The starting design is an antibody Fv that sits against helices and adjoining loops of a bacterial phosphoheptose isomerase. None of these binders has been made or tested, so every structure and binding effect is a prediction.

Target sequence: MKKRTTIWLIDIDGTVCEDIPNEQAYLFGAAKPLPGALEKVKEFYERGDRVTFFTSRTSEHAEITEAWLKNHGFPFESVCYNKPRINEGEEYHWIDNKSVYSSYLPEGLR

Starting design: VH: EVHLLESGGNLVQPGGSLRLSCAASGFTVRGYKMSWVRQAPGKGLEWVSGVSAYGDFTDYADAVKGRFTITRDNSKNTLYLQMNSLRAEDTAIYYCAKNDVEGYIPGFDSWGQGTLVTVSS VL: DIQMTQSPSSLSASVGDRVTITCQASQDIIDILAWYQQKPGKAPELRIYDADTLYTGVPSRFSGSGSGTDFTFTISSLQPEDIATYYCQQGLNTIWTFGPGTKVDIK

The two are predicted to dock like this:
Amino acid sequence: MKKRTTIWLIDIDGTVCEDIPNEQAYLFGAAKPLPGALEKVKEFYERGDRVTFFTSRTSEHAEITEAWLKNHGFPFESVCYNKPRINEGEEYHWIDNKSVYSSYLPEGLR
Amino acid sequence: EVHLLESGGNLVQPGGSLRLSCAASGFTVRGYKMSWVRQAPGKGLEWVSGVSAYGDFTDYADAVKGRFTITRDNSKNTLYLQMNSLRAEDTAIYYCAKNDVEGYIPGFDSWGQGTLVTVSS
Amino acid sequence: DIQMTQSPSSLSASVGDRVTITCQASQDIIDILAWYQQKPGKAPELRIYDADTLYTGVPSRFSGSGSGTDFTFTISSLQPEDIATYYCQQGLNTIWTFGPGTKVDIK
């Protein structure tokens, strides 16, 4: 039976680390990981899934963002920057000709 | 308990090659950032090279870039450092070091005892 | 690369003295700084991480402080077993660099 491989598009701030707004980008290098997030991303990767982080951080901060991910042991193949920032009362909606599943995790990835 | 044991240090002539090994026990090297750190006699610590938790990313100090290659063999739970085109200034004790990603420590929580590399005519 | 400096290069103090070592980074490293103790003939041992957090099992006479580019390591009451060389290390980027070390001796 052919196993379906998942591509995980995972947010950074508030999802794998404490929620740091872009206005406080000088703190990105010291972001505290959320407990359990690393273990969950490792689980995805080790079962053969692909991991990409998808963040509202701007590409200006790519170096420090990727260093943080690497230094904390997160597996990933890429980081997609400049996801539109979302305000209170707004939500993302994904439209694609391929199957899409999404999760709302207000307490972060566990 | 975590244990790191380096081996392969030897006397070698300039231009020669060596491969260092770091055998790990008490944890699986797959899933941990691993590094080589060296110390020339009477001198300070110098970071040499690192490999990310799953091996996708490697980095090297400028002094060794292009000459040294860090690799990992998960089946043997062992980290390697291939050293080519050796120079007298590469003479040092070479330590293997592990960072504690689960403890969220941006530092080396475990070190081996080191293996001596001497590059001399 | 982020360059690290330390002061002084060496010092001598009496048992019971307060000892202070400083470390400077060539750029802002927030608080991503570790301190190591290396006794003669031994591998380094982690003492402080995140500038001010004691690693597990480290005696409370050791402490650290600072942020940005200027950091301090303190031994509140020097003991004979604290004779060692002390190194700072930044962990902000993927190339983790060390300071040149500070040798601490007993008078």

HC and LC mark the binder's heavy and light chains, and residues without either prefix belong to the target. Numbering runs sequentially along each chain rather than following an antibody scheme.

In CDR-H2, HC Tyr54 lies against Lys42, Tyr45, Glu46 and Pro75, and HC Phe57 against Lys70 and Phe76. From CDR-H3, HC Glu102 forms a salt bridge with Lys42. CDR-L1 covers the stretch from Leu27 to Ala30, while CDR-L3 follows the helix carrying Ile64, Ala67 and Asn71. Both chains hydrogen-bond to Asn71. Each variant is compared with the working design, the best found up to that point.

## Variant 1: LC L92G

With LC L92G, computed binding goes down sharply. LC Leu92 rests against Gly29 and Ile64, and the glycine variant cannot be placed reliably on the target. Losing the side chain probably removes a hydrophobic anchor and may also loosen CDR-L3.

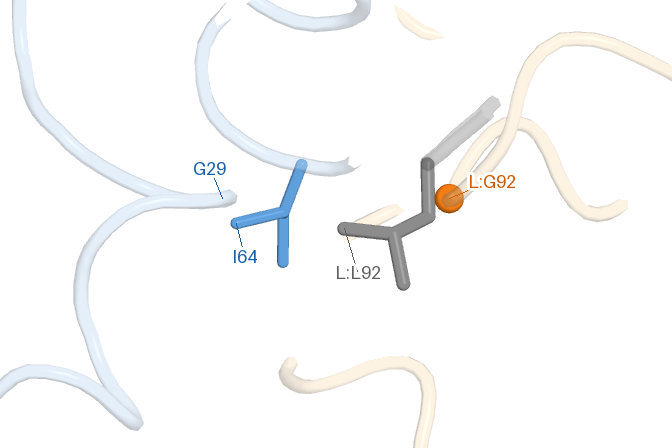
LC L92G overlaid on the earlier pose near Gly29 and Ile64, with the old side chain gray, the new residue orange and target residues blue. Throughout, dashed lines are the polar contacts of just the one model drawn; the text goes by what most predictions agree on, which may be fewer bonds.

## Variant 2: LC N93L

The modelled interface improves with LC N93L. The asparagine bonds to Asn71 through its backbone, so leucine can keep that bond while adding contact with Glu63, Ile64 and Ala67. Covering this largely nonpolar helix surface seems to outweigh the loss of LC Trp96's hydrogen bond to Asn71. This becomes the working design.

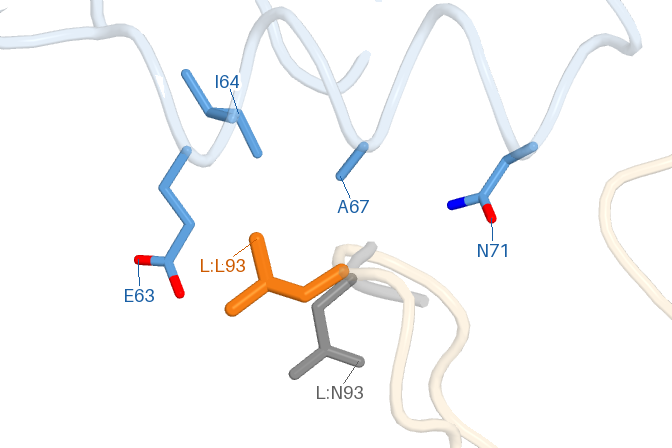
LC N93L with Glu63, Ile64, Ala67 and Asn71.

## Variant 3: HC R30Q, HC F57L, LC T94G

Combining HC R30Q, HC F57L and LC T94G makes the modelled interface deteriorate severely, leaving no dependable pose. HC Arg30 only grazes Tyr45 and Glu46, but HC Phe57 meets Lys70 and Phe76, and LC Thr94 meets Ala67 and Lys70. Shrinking both neighbours of Lys70 could be costly, though the individual effects cannot be separated.

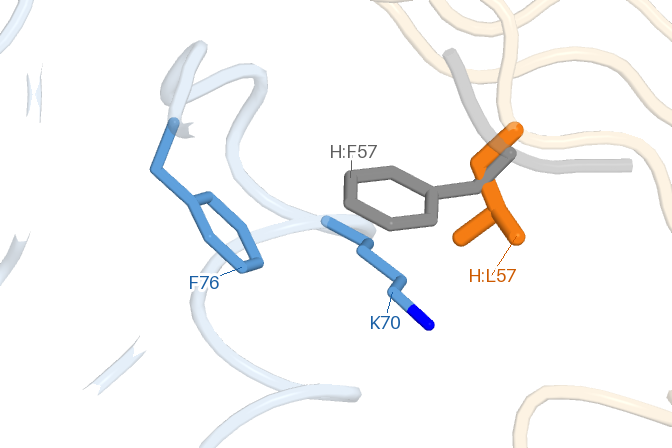
HC F57L overlaid on the earlier pose near Lys70 and Phe76.

## Variant 4: LC L93R

LC L93R sends computed binding far down. The leucine fits against Glu63, Ile64 and Ala67, whereas the arginine variant finds no convincing placement. Although Glu63 offers an opposite charge, a long, charged side chain appears to suit this patch poorly.

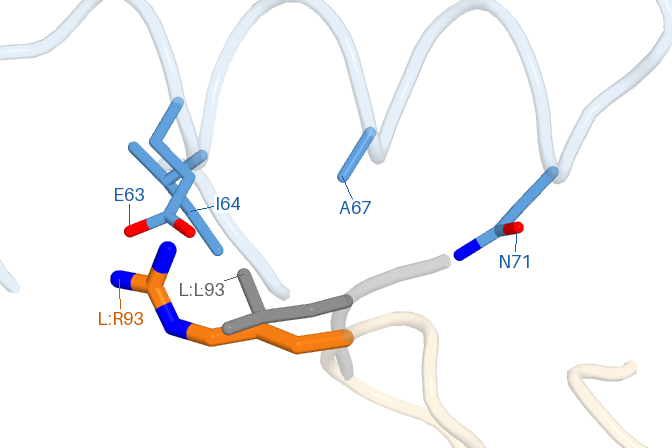
LC L93R overlaid on the earlier pose near Glu63, Ile64, Ala67 and Asn71.

## Variant 5: HC Y54Q, HC D56E, LC I30V

Computed binding goes down when HC Y54Q, HC D56E and LC I30V are made together. HC Gln54 still touches Lys42 and Pro75 but gives up the tyrosine's contact with Tyr45 and hydrogen bond to Glu46. HC Glu56 loses the aspartate's bond to Tyr45, and LC Val30 reaches Ala30 but no longer Leu27 or Gly29. The HC Gly31 backbone bond to Lys42 and a salt bridge from LC Asp50 to Lys32 also disappear. The damage is too widespread to assign to one substitution.

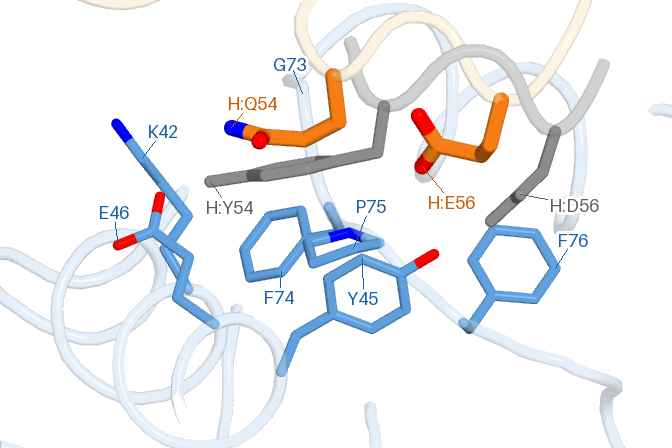
HC Y54Q and HC D56E with Lys42, Tyr45, Glu46, Pro75 and Phe76.

## Variant 6: HC R30N, HC G31K, LC T94D

Under HC R30N, HC G31K and LC T94D, the modelled interface deteriorates greatly, and the binding position becomes uncertain. HC Gly31 bonds to Lys42 through its backbone, so a lysine there might bring crowding and charge repulsion. LC Asp94 would place a charge where threonine meets Ala67 and Lys70. Either could matter, as could losing the lightly engaged HC Arg30.

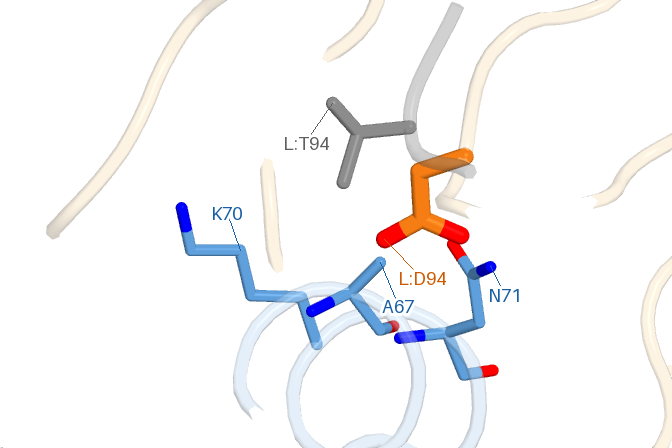
LC T94D overlaid on the earlier pose near Ala67, Lys70 and Asn71.

## Variant 7: HC P106L

HC P106L makes computed binding go up. This CDR-H3 proline has no consistent target contact, while leucine reaches Asn71 and His72, probably filling unused space. HC Asn99 also gains a hydrogen bond to the Asn71 backbone, although LC Leu93 slips off Ala67. The substitution joins the working design.

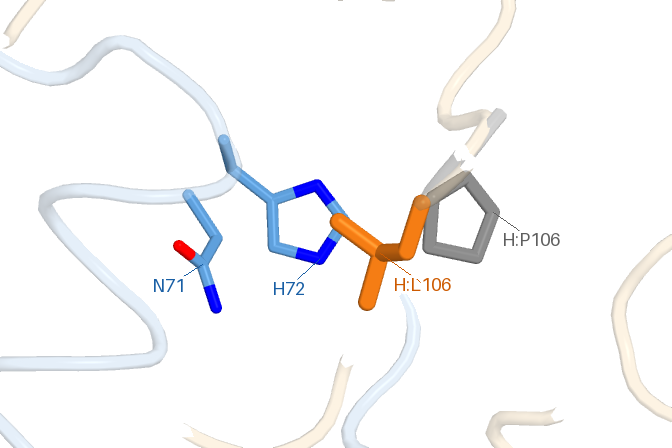
HC P106L with Asn71 and His72.

## Variant 8: HC G55I

After HC G55I, computed binding stays about level. Isoleucine touches Lys70, Pro75 and Phe76, where glycine has no lasting contact, and HC Ser52 now meets Lys70. However, HC Phe57 leaves Phe76, and the hydrogen bonds from HC Gly31 to Lys42 and HC Asp56 to Tyr45 vanish. Gains and losses apparently cancel, and glycine stays.

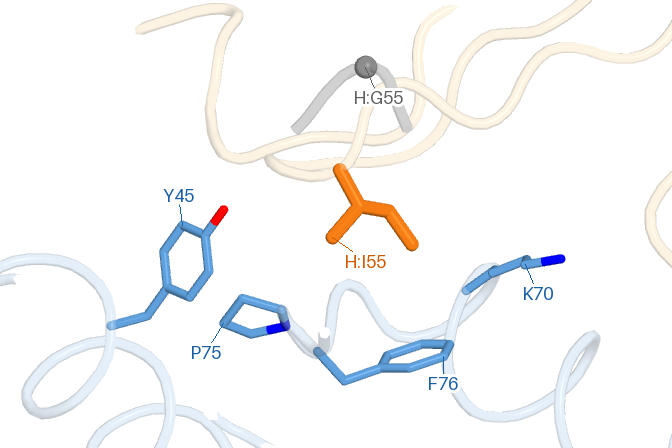
HC G55I near Tyr45, Lys70, Pro75 and Phe76, with the old binder overlaid on the new pose.

## Variant 9: LC L93I

The modelled interface deteriorates with LC L93I. Isoleucine keeps the backbone bond to Asn71 but loses Glu63 and Ile64, and the return of LC Trp96's bond to Asn71 does not compensate. Since the two side chains are isomers, shape is the likely cause: isoleucine branches closer to the backbone.

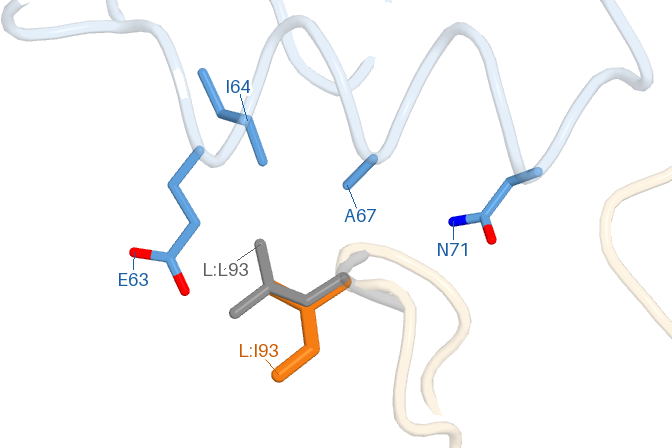
LC L93I with Glu63, Ile64, Ala67 and Asn71.

## Variant 10: HC L106N, LC L93P, LC T94I

Together, HC L106N, LC L93P and LC T94I drive computed binding steeply down, and no trustworthy pose emerges. The variant replaces the leucine against Asn71 and His72, the leucine against Glu63 and Ile64, and the threonine against Ala67 and Lys70. Proline also lacks a backbone NH and could distort CDR-L3 beside Asn71, but its share of the loss is unknown.

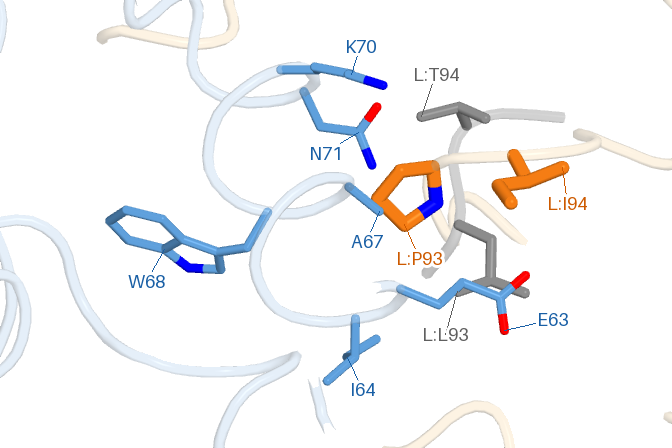
LC L93P and LC T94I overlaid on the earlier pose near Glu63, Ile64, Ala67, Lys70 and Asn71.

## Variant 11: HC D56G

Computed binding goes down with HC D56G. Glycine cannot replace the aspartate's hydrogen bond to Tyr45. HC Tyr54 also lets go of Glu46 and HC Gly31 loses its bond to Lys42, although HC Ser52 gains contact with Lys70. The aspartate may therefore help hold the surrounding loops in position.

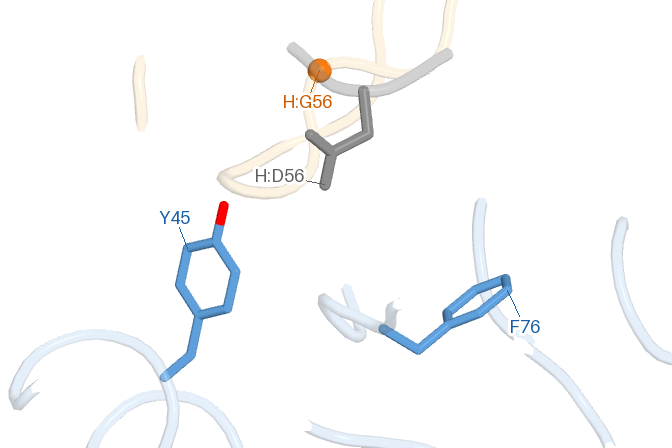
HC D56G with Tyr45 and Phe76.

## Variant 12: LC L93F

For LC L93F, the modelled interface deteriorates. Phenylalanine retains leucine's contacts with Glu63 and Ile64 and the backbone bond to Asn71, and it reaches Ala67 as well. The contacts alone do not explain the decline.

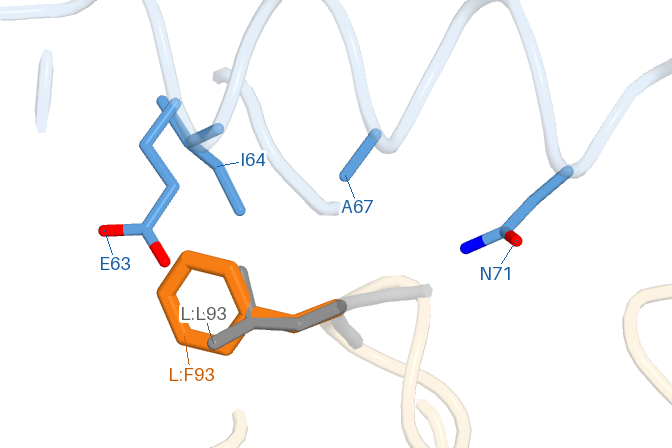
LC L93F with Glu63, Ile64, Ala67 and Asn71.

## Variant 13: HC L106A

HC L106A brings computed binding down. Alanine falls short of Asn71 and His72, and HC Asn99 loses its bond to the Asn71 backbone. New contacts from HC Val101 to Gly73, HC Tyr104 to His72 and LC Leu93 to Ala67 do not make up the difference. As with the original proline, the side chain seems to lack the necessary reach.

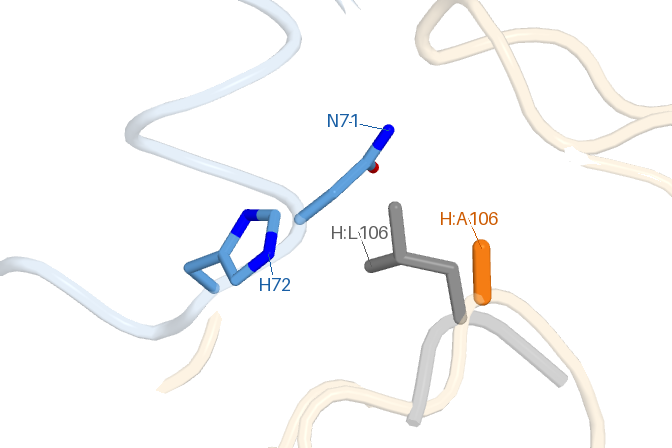
HC L106A with Asn71 and His72.

## Variant 14: HC A53S, HC V101N, LC G91Q

With HC A53S, HC V101N and LC G91Q, the modelled interface improves. HC Ser53 keeps alanine's contact with Gly73 and adds a hydrogen bond to its backbone. HC Asn101 gives up valine's contact with Leu38, but lies against His72 and Gly73 and bonds to the Asn71 backbone. LC Gln91 preserves glycine's backbone bond to Asn71, and LC Leu92 gains one.

Meanwhile, HC Lys33 and HC Asn99 lose their bonds to Asn71, and LC Thr94 leaves Lys70. Small polar side chains plausibly suit the exposed target backbone here, but the credit belongs to the set. All three substitutions enter the working design.

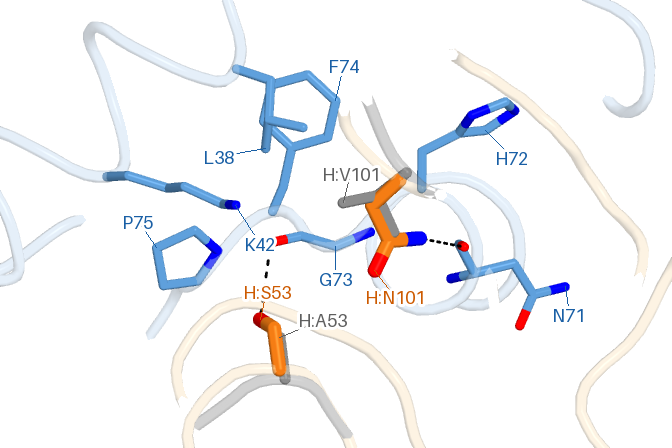
HC V101N and HC A53S with Leu38, Asn71, His72 and Gly73.

## Variant 15: LC I30L

LC I30L leaves computed binding essentially unchanged. Leucine covers Leu27, Gly29 and Ala30 just as isoleucine does, suggesting that this patch accepts either shape. Isoleucine is retained.

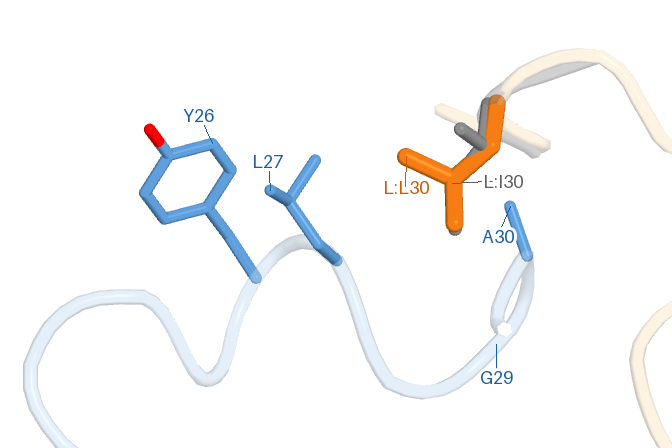
LC I30L with Tyr26, Leu27, Gly29 and Ala30.

## Variant 16: HC Y104R

The modelled interface holds roughly steady with HC Y104R. Arginine keeps tyrosine's contact with Pro33 and extends to Pro35, but forms no salt bridge. Either long side chain seems able to lie along this loop, and the working design keeps tyrosine.

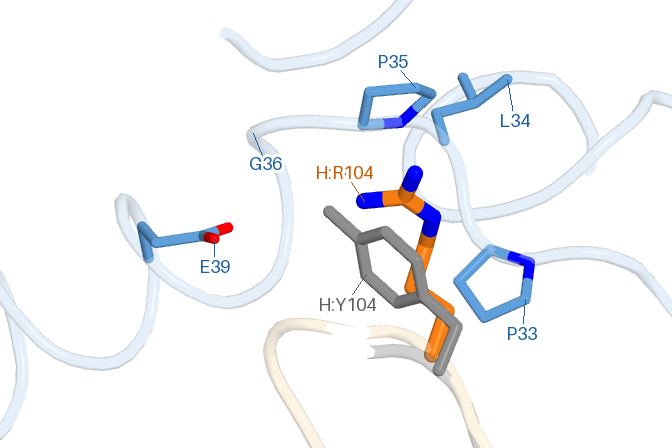
HC Y104R with Pro33, Pro35 and Glu39.

## Variant 17: HC N101T, HC L106F, LC I30T

When HC N101T, HC L106F and LC I30T are combined, computed binding goes down. HC Thr101 loses the bond to the Asn71 backbone and only brushes His72 and Gly73. HC Phe106 keeps leucine's partners, while LC Thr30 holds Ala30 but loses Leu27 and Gly29. The bonds from HC Gly31 to Lys42 and HC Ser53 to Gly73 also go, despite HC Tyr104 gaining Leu38 and His72. Lost hydrogen bonds and thinner CDR-L1 coverage may both contribute.

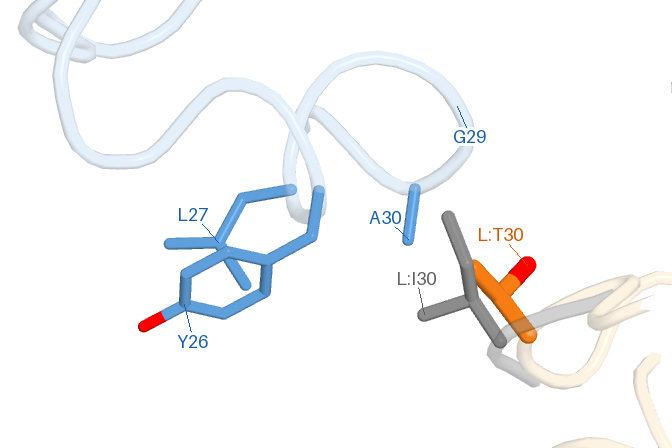
LC I30T with Tyr26, Leu27, Gly29 and Ala30.

## The resulting design and the target's preferences

The best design overall is variant 14, carrying HC A53S, HC V101N, HC P106L, LC G91Q and LC N93L. Its computed binding is far above that of the start, and its interface is predicted with confidence.

Final design: VH: EVHLLESGGNLVQPGGSLRLSCAASGFTVRGYKMSWVRQAPGKGLEWVSGVSSYGDFTDYADAVKGRFTITRDNSKNTLYLQMNSLRAEDTAIYYCAKNDNEGYILGFDSWGQGTLVTVSS VL: DIQMTQSPSSLSASVGDRVTITCQASQDIIDILAWYQQKPGKAPELRIYDADTLYTGVPSRFSGSGSGTDFTFTISSLQPEDIATYYCQQQLLTIWTFGPGTKVDIK

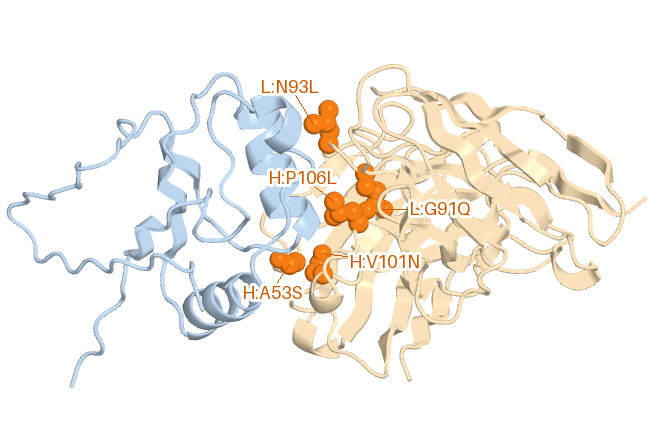
The whole final complex, with the target pale blue, the binder pale orange and side chains that differ from the start as orange spheres.

The predictions favor a binder centred on Asn71, with backbone hydrogen bonds from LC positions 91 to 93 and well-fitted hydrophobic side chains around it. Leucine is preferred at LC 92 against Gly29 and Ile64, at LC 93 against Glu63 and Ile64, and at HC 106 against Asn71 and His72. HC Ser53 and HC Asn101, which bond to the target backbone, are favored as a set with LC Gln91.

Around Lys42, Tyr45 and Glu46, the models support keeping HC Asp56 for its hydrogen bond. Less directly, they support the aromatic HC Tyr54 and HC Phe57, along with HC Gly31 and LC Thr94, all changed only in combinations. The HC Glu102 salt bridge to Lys42 persists, though it lies near the like-charged Glu39 and was never varied. There is latitude for isoleucine or leucine at LC 30, glycine or isoleucine at HC 55, and tyrosine or arginine at HC 104.

The predictions argue against glycine at LC 92 or HC 56, alanine or proline at HC 106, and arginine, isoleucine or phenylalanine in place of LC Leu93. On this surface they favor a close match of shape and reach over added bulk.